The target is a bacterial MerR family transcriptional regulator.

Target sequence: MITDKAFFTIGTASTILNLHPRTLRIYEKEGLFSPERKGAWRYYSVNDLDWIKCIRIMIHERGINTSSIRKLLEHMACWKIVDCPPEKRKMCTAHLASNFSLKWV

Starting binder: DEEEEIVLLFLLHGRYIIEFYIEGGPVSESIESKMAKKVRKKMKDYDSMSDEEKDRVQQSLLKDFMELVKEDEEEQ

Structure prediction before any mutation:
């Protein structure tokens, strides 16, 4: 899928998401996503960006600690946490970037 | 890695951000055509660029897209 191509540099990803690159490093360290490394730089796919947007909703709109998100996702689907409509779930590319997608129905 | 696929990625993602602040709807064919031309020009020899140069090109294209969408909104 073209949306799975690691195209965006960390600087561009940070700009698109309106967050500091340090925040992206924190999410990676917490095991919430895994960017592709191409030489010295981290690169992000459209799927990665969409998934990180979901993480931001969990933290900032749902009030969940960053450190708690991994444990929650091990036991419940992301769409229950962010209240995602069913038609979006079936076409969602964000979950393709997540480490947790295989356990959800 | 065709230029048209990369343009589609930029349009898709940039449209999502800006569309959140617009009533919705697809970007115009004029915006897509203008962006395709900008991508083609700015991404010439892209694979040979350093990471820093790639970042600057990507930032520039994102800015171009947001300006084109903003300009289109003001024509309403």
């Amino acid at each position: 899928m073209i949306t799975d191509k690691a195209f965006f540099t960390i600087g561009t990803a940070s700009t698109i998401l309106n967050l500091h690159p340090r925040t992206l490093r924190i999410y990676e360290k917490e095991g919430l996503f895994s960017p592709e490394r191409k030489g010295a730089w981290r690169y992000y796919s459209v799927n990665d960006l969409d998934w990180i947007k979901c993480i931001r909703i969990m933290i900032h709109e749902r009030g969940i600690n960053t450190s708690s998100i991994r444990k929650l996702l091990e036991h419940m689907a992301c769409w229950k946490i962010v209240d995602c409509p069913p038609e979006k779930r079936k076409m969602c590319t964000a979950h393709l970037a997540s480490n947790f997608s295989l356990k959800w129905v | 890695d065709e230029e048209e696929e990369i343009v589609l990625l930029f349009l898709l993602h940039g449209r999502y951000i800006i569309e959140f602040y617009i009533e919705g709807g697809p970007v115009s064919e004029s915006i897509e055509s203008k962006m395709a031309k900008k991508v083609r020009k700015k991404m010439k020899d892209y694979d040979s660029m350093s990471d820093e140069e790639k970042d600057r090109v990507q930032q520039s294209l994102l800015k171009d897209f947001m300006e084109l969408v903003k300009e289109d909104e003001e024509e309403q």

Every structure and every shift in binding described here comes from prediction, not measurement.

What happens when the starting binder, the first baseline, takes E5M in helix 1 and L62A in helix 3?

Result: The variant is predicted to weaken binding. In the baseline, Glu5 touches target Ile2 and forms a salt bridge with target Lys5, while Leu62 rests on target Thr15. The variant cannot be placed reliably, but losing the charge or shortening the leucine could each be costly.

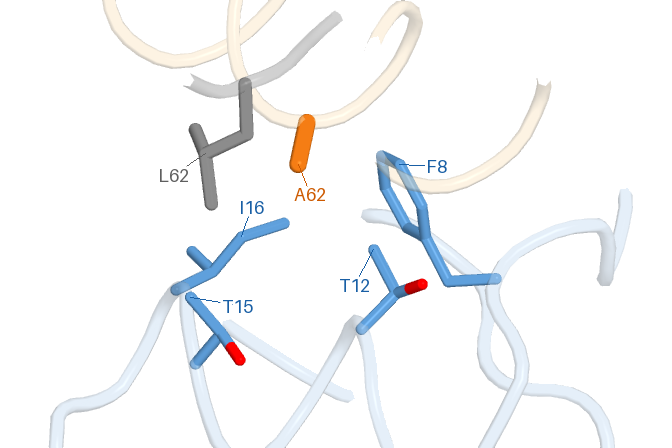
L62A beside target Phe8, Thr12, Thr15 and Ile16, with the old side chain gray, the new one orange and target residues blue. Each close-up shows one of several predicted models, with close polar atoms joined by dashes; the discussion ignores those that don't recur across predictions.

How do D55P and Q58M, both in helix 3, affect binding?

Result: They are predicted to weaken it greatly. Binder Asp55 and Gln58 hydrogen-bond to target Thr9 and Thr12, and Gln58 also bonds to the backbone of target Phe7. No dependable pose emerges for the variant. Neither new side chain can reproduce that network, and proline may also distort the helix.

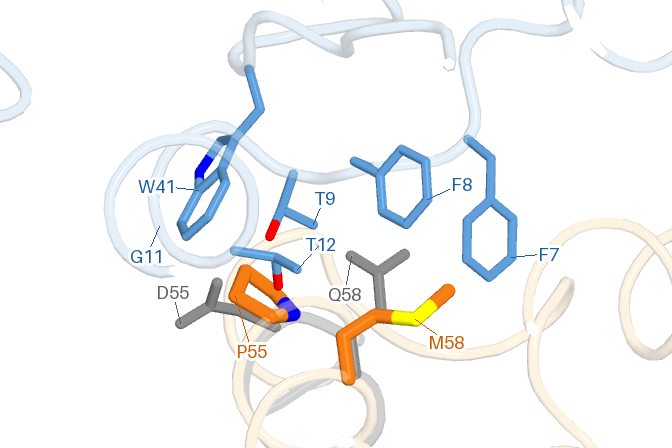
D55P and Q58M laid onto the baseline pose, near target Phe7, Thr9, Thr12 and Trp41.

What about E5I with D51K in helix 3?

Result: This pair is predicted to weaken binding. Binder Asp51 lies against target Trp41 and hydrogen-bonds to target Tyr43. The new contacts are uncertain, but lysine cannot accept that bond, and isoleucine cannot keep the salt bridge to target Lys5.

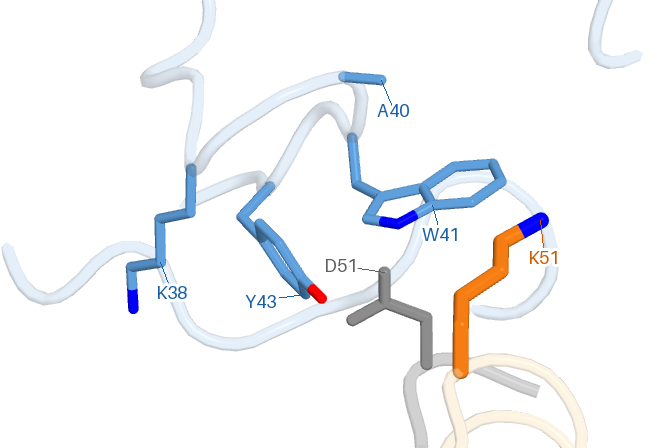
D51K near target Lys38, Trp41 and Tyr43.

What follows from L12Q and F20V in helix 1?

Result: The changes are predicted to strengthen binding, and both enter the baseline. Binder Leu12 only grazes target Thr3, and Phe20, Gln12 and Val20 make no consistent contact, so the effect may be indirect. The pose shifts, bringing binder Leu9, His13 and Ile17 against target Lys5, Phe7 and Phe8, respectively. Other contacts go, including binder Ile6 with target Phe7.

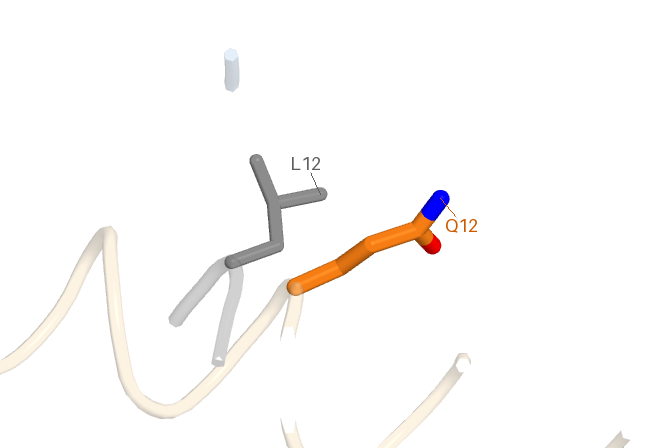
L12Q, with the old binder laid onto the new pose.

How does this baseline respond to Y21W in helix 1 together with Q58T?

Result: Binding is predicted to weaken sharply. Binder Tyr21 sits among target Ile16, Leu17, Leu49 and Lys53 and hydrogen-bonds to target Asp50. Tryptophan may fit there poorly, and threonine is probably too short to make the bonds of binder Gln58. With no reliable pose, neither explanation can be checked.

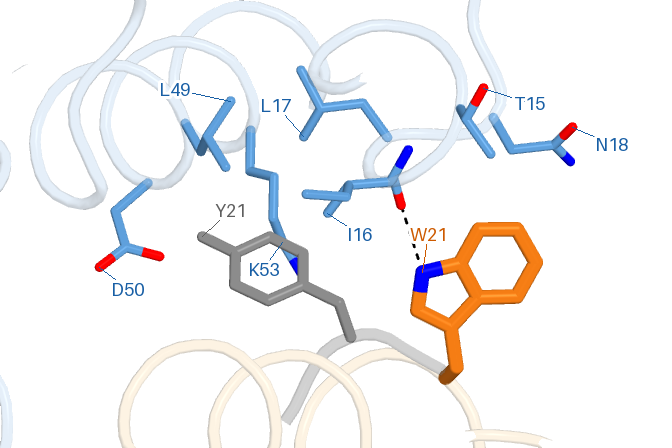
Y21W among target Ile16, Leu17, Leu49, Asp50 and Lys53.

What do E52K and K54F do in helix 3?

Result: They are predicted to weaken binding greatly. Binder Glu52 leans on target Trp41, while Lys54 just brushes target Thr9 and Tyr43. The variant has no trustworthy pose, and these modest contacts do not explain so large a loss.

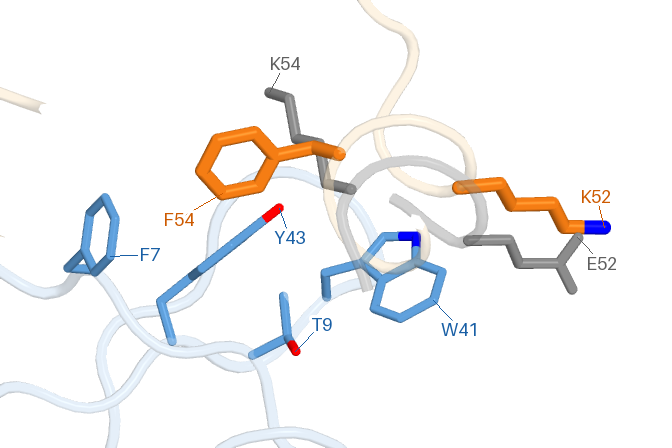
E52K and K54F near target Thr9, Trp41 and Tyr43.

How do F10M and G14A in helix 1 fare?

Result: The pair is predicted to strengthen binding and is carried forward. Binder Met10 rests on target Phe7 as Phe10 did, and position 14 has no lasting contact before or after. Methionine may fit more flexibly, or alanine may steady the helix. Elsewhere, binder Gln59 gains a hydrogen bond to target Thr15 and Leu62 reaches target Ile16, while Asp55 loses its bond to the backbone of target Thr12.

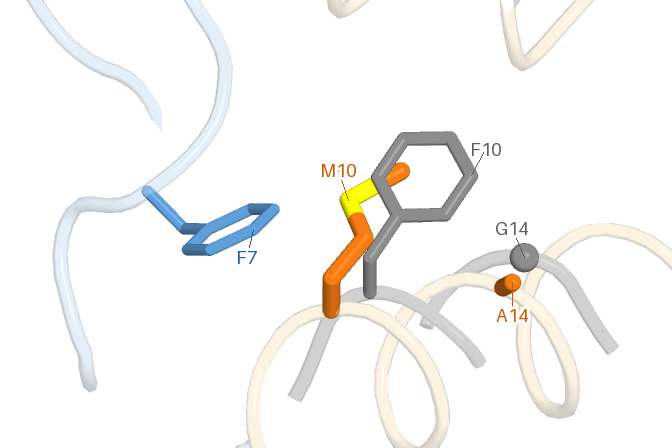
F10M and G14A with target Phe7.

What is the effect of Y16F and Y21F, both in helix 1?

Result: Together they are predicted to weaken binding severely. Both binder tyrosines hydrogen-bond to target Asp50, which phenylalanine cannot do without a hydroxyl. Binder Phe16 loses steady contact, and Phe21 moves to target Phe7. The hydroxyls may help hold this particular pose, although their separate roles are unknown.

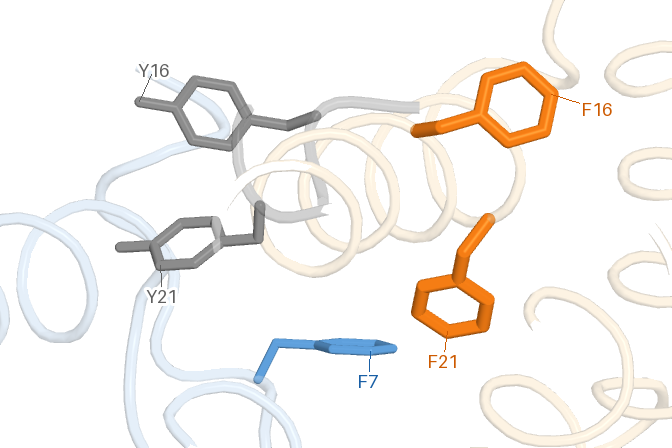
Y16F and Y21F with target Phe7, the old binder laid onto the new pose.

What if I17V in helix 1 is paired with E52V?

Result: This variant is predicted to weaken binding greatly. Binder Ile17 touches target Phe8 and Ile16, whereas Val17 meets target Phe7 in a shifted pose. Binder Val52 hardly reaches target Trp41. The shorter side chains may fail to span the original gaps, and valine is also less suited to helices.

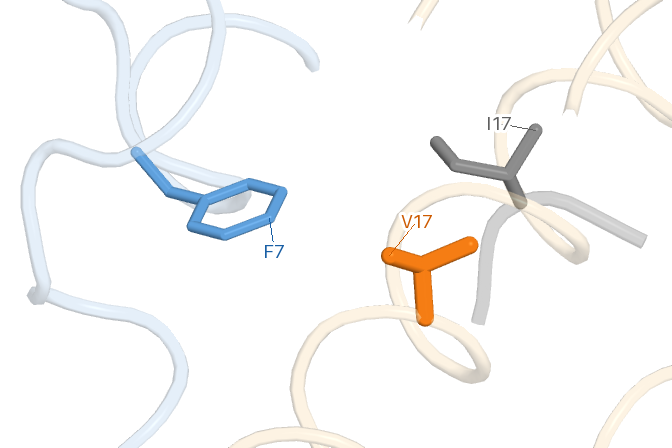
I17V with target Phe7, the old binder laid onto the new pose.

Where do L9D in helix 1 and D51I lead?

Result: Binding is predicted to stay about the same, so the baseline stands. Binder Asp9 keeps the leucine's contacts with target Lys5 and Phe7 and adds a salt bridge to that lysine. Binder Ile51 gives up the hydrogen bond to target Tyr43 but lies against target Thr9, Trp41 and Tyr43. Gains and losses may cancel.

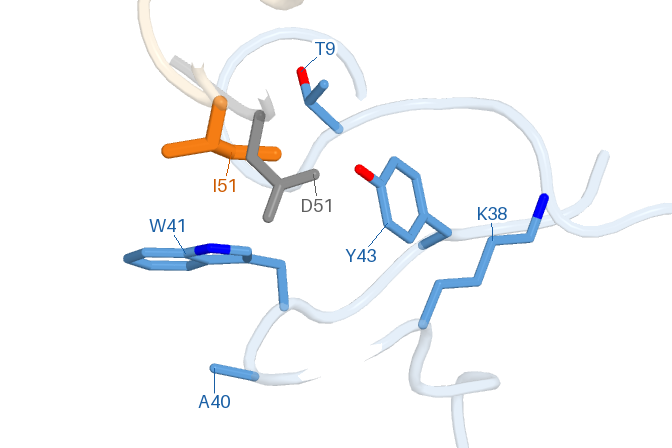
D51I beside target Thr9, Trp41 and Tyr43.

How does helix 3 respond to D51W and Q58Y?

Result: These changes are predicted to weaken binding sharply. Large rings replace the polar side chains that bond to target Tyr43, Thr9 and Thr12. No reliable pose is found, but crowding and lost hydrogen bonds are plausible causes.

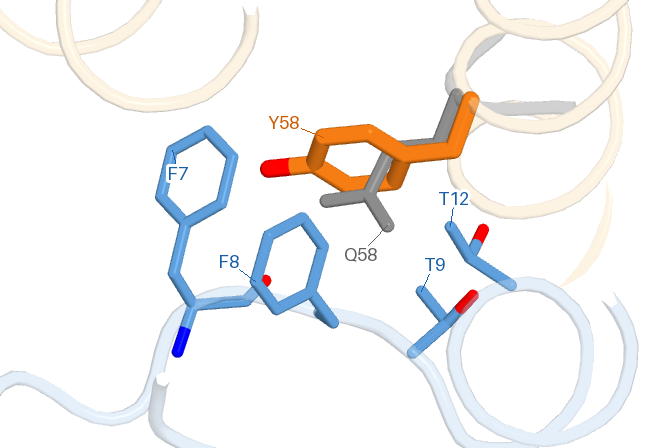
Q58Y laid onto the baseline pose, near target Phe7, Phe8, Thr9 and Thr12.

What comes of H13L with Y16F in helix 1?

Result: Binding is predicted to weaken greatly. Binder His13 touches target Ile2, Phe7 and Phe8, and Tyr16 touches target Val46 and Asp50. Neither replacement holds a contact. The pose shifts, parting binder Met10 from target Phe7 and bringing binder Glu4 near target Glu61, where the like charges may repel.

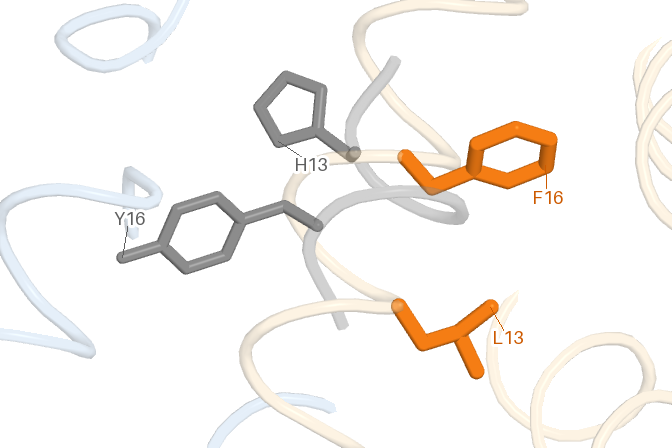
H13L and Y16F, with the old binder laid onto the new pose.

Do K54L and L62V alter binding?

Result: They are predicted to weaken it severely. Binder Leu54 makes fuller contact with target Thr9 and Tyr43 than the lysine does. However, Leu62 rests on target Thr15 and Ile16, whereas Val62 only skims target Thr12 and Thr15. The lost reach may outweigh the added contact.

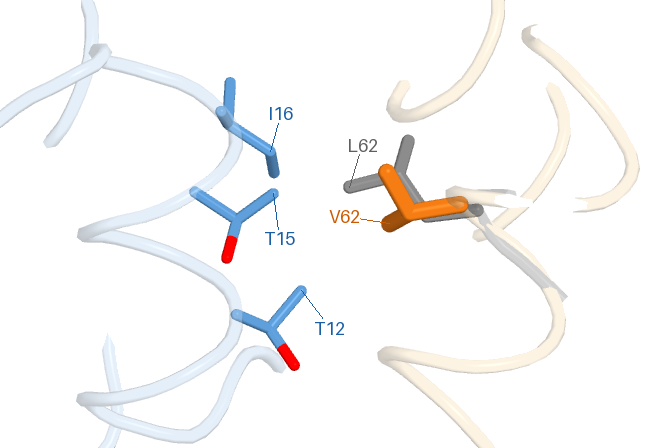
L62V near target Thr12, Thr15 and Ile16.

How does a variant with Q12M and I17W compare?

Result: It is predicted to weaken binding. In this baseline, Gln12 touches target Ile2, a contact that Met12 lacks. Binder Trp17 keeps the isoleucine's contact with target Ile16 but loses target Phe8, and binder His13 leaves target Ile2 and Phe7. The bulky ring may unsettle helix 1, despite a new salt bridge from binder Glu2 to target Lys5.

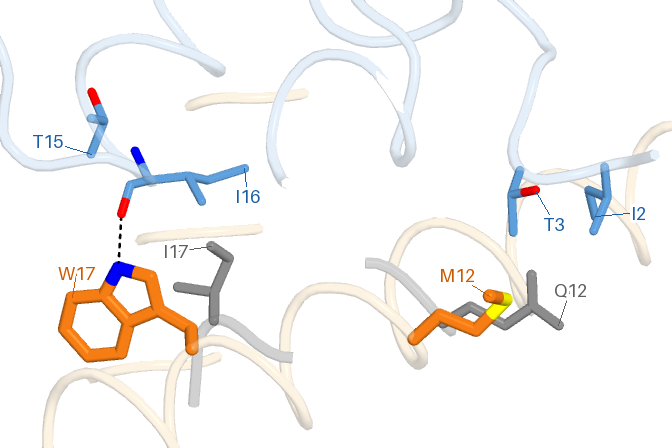
Q12M and I17W near target Ile2, Thr3, Thr15 and Ile16, the old binder laid onto the new pose.

What happens with L9E and D55F?

Result: The pair is predicted to weaken binding greatly. Binder Leu9 lies against target Lys5 and Phe7, and Asp55 hydrogen-bonds to target Thr9. The variant's pose is uncertain. An acid at position 9 is tolerated alongside D51I, so suspicion falls on D55F, which removes that bond, though no variant isolates it.

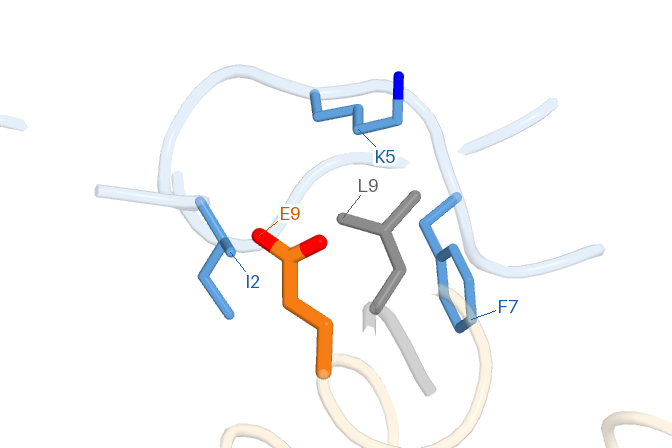
L9E laid onto the baseline pose, near target Ile2, Lys5 and Phe7.

What do H13G and Y16I bring?

Result: They are predicted to strengthen binding, and the variant becomes the baseline. Binder Gly13 gives up the histidine's packing and only grazes target Phe8 and Ile16. The binder's new Ile16 lacks the tyrosine's hydrogen bond but settles against target Ile16, Leu49 and Asp50. As the pose shifts, binder Glu5 gains contacts with target Ile2 and Lys5, and Ile6 with target Phe7, while Tyr21 leaves target Ile16. Less bulk may let helix 1 seat better on this largely nonpolar surface.

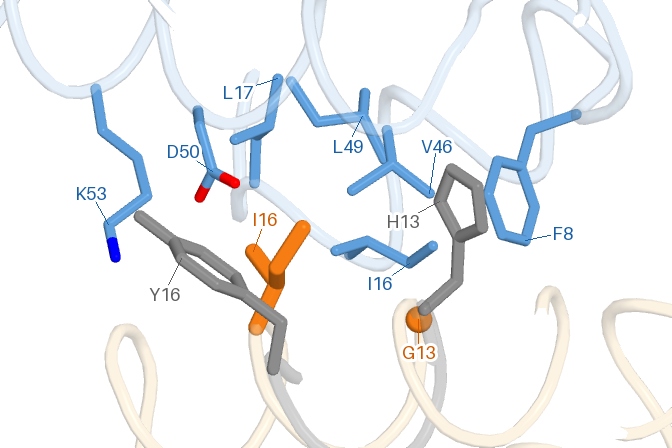
H13G and Y16I near target Phe8, Ile16, Leu49 and Asp50, the old binder laid onto the new pose.

How do L9R and E19D in helix 1 play out?

Result: Binding is predicted to weaken sharply. Binder Leu9 covers target Ile2 and Phe7, whereas Arg9 finds no steady partner. Binder Glu19 forms a salt bridge with target Lys53, but in the shifted pose Asp19 merely brushes target Ile2. A positive charge near target Lys5, a shorter acid, or both may be responsible.

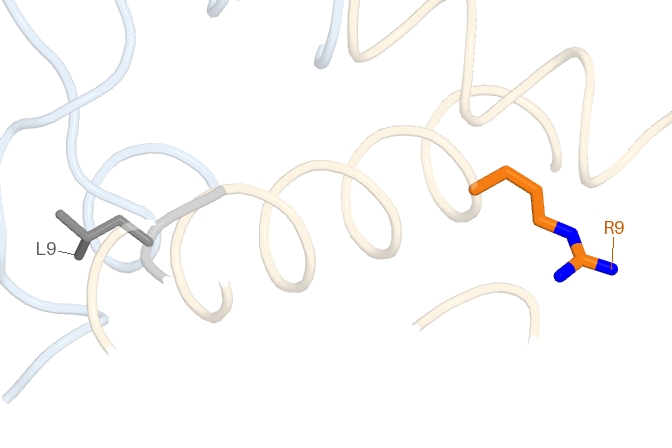
L9R, with the old binder laid onto the new pose.

What about Y21H with E73L in helix 3?

Result: The changes are predicted to leave binding essentially unchanged, and neither is kept. In this baseline, Tyr21 touches target Asn18 and hydrogen-bonds to the backbone of target Thr15. Histidine does both and also bonds to the backbone of target Ile16, so it appears to fill the same role. Binder position 73 has no steady contact either way.

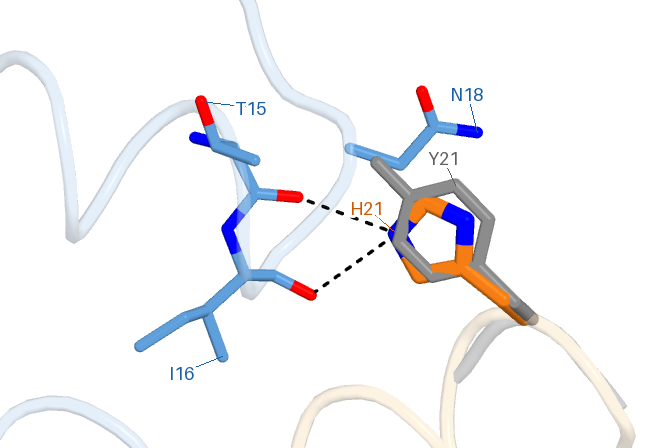
Y21H beside target Thr15, Ile16 and Asn18.

The best design overall carries F10M, L12Q, H13G, G14A, Y16I and F20V. It is predicted to bind far more strongly than the starting binder, and its interface is modelled with confidence.

Final binder: DEEEEIVLLMLQGARIIIEVYIEGGPVSESIESKMAKKVRKKMKDYDSMSDEEKDRVQQSLLKDFMELVKEDEEEQ

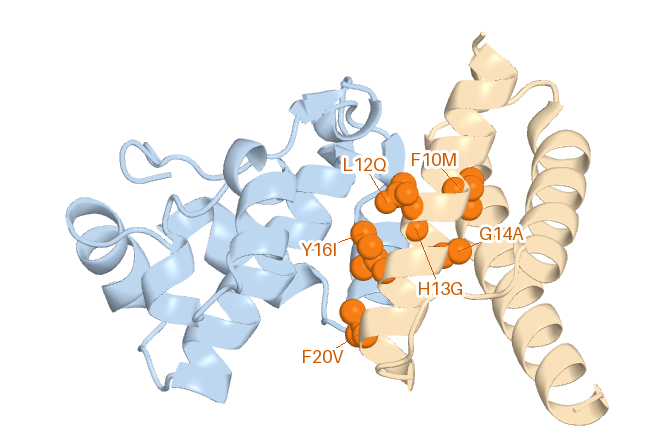
The final complex, with the target pale blue, the binder pale orange and side chains that differ from the start as orange spheres.

Against this target, the predictions favor a nonpolar face on helix 1. Binder Ile6, Leu9 and Met10 gather around target Phe7, while binder Ile16, Ile17 and Val20 cover the patch formed by target Ile16, Leu17 and Leu49, with small residues at binder positions 13 and 14. Salt bridges flank this face, joining binder Glu5, Arg15 and Glu19 to target Lys5, Asp50 and Lys53, respectively. Binder position 21 suits a ring that can hydrogen-bond, such as tyrosine or histidine.

On helix 3, they favor polar side chains: binder Asp55, Gln58 and Gln59 bond to target Thr9, Thr12, Thr15 and nearby backbone. On either side, binder Asp51 and Glu52 meet target Trp41, and Leu62 reaches target Ile16.

Because the changes come in pairs, blame for any single one is tentative. Still, the predictions argue against replacing binder Asp55 or Gln58, shortening Leu62, resizing Ile17, using phenylalanine at position 16, or placing positive charge at positions 9, 51 or 52.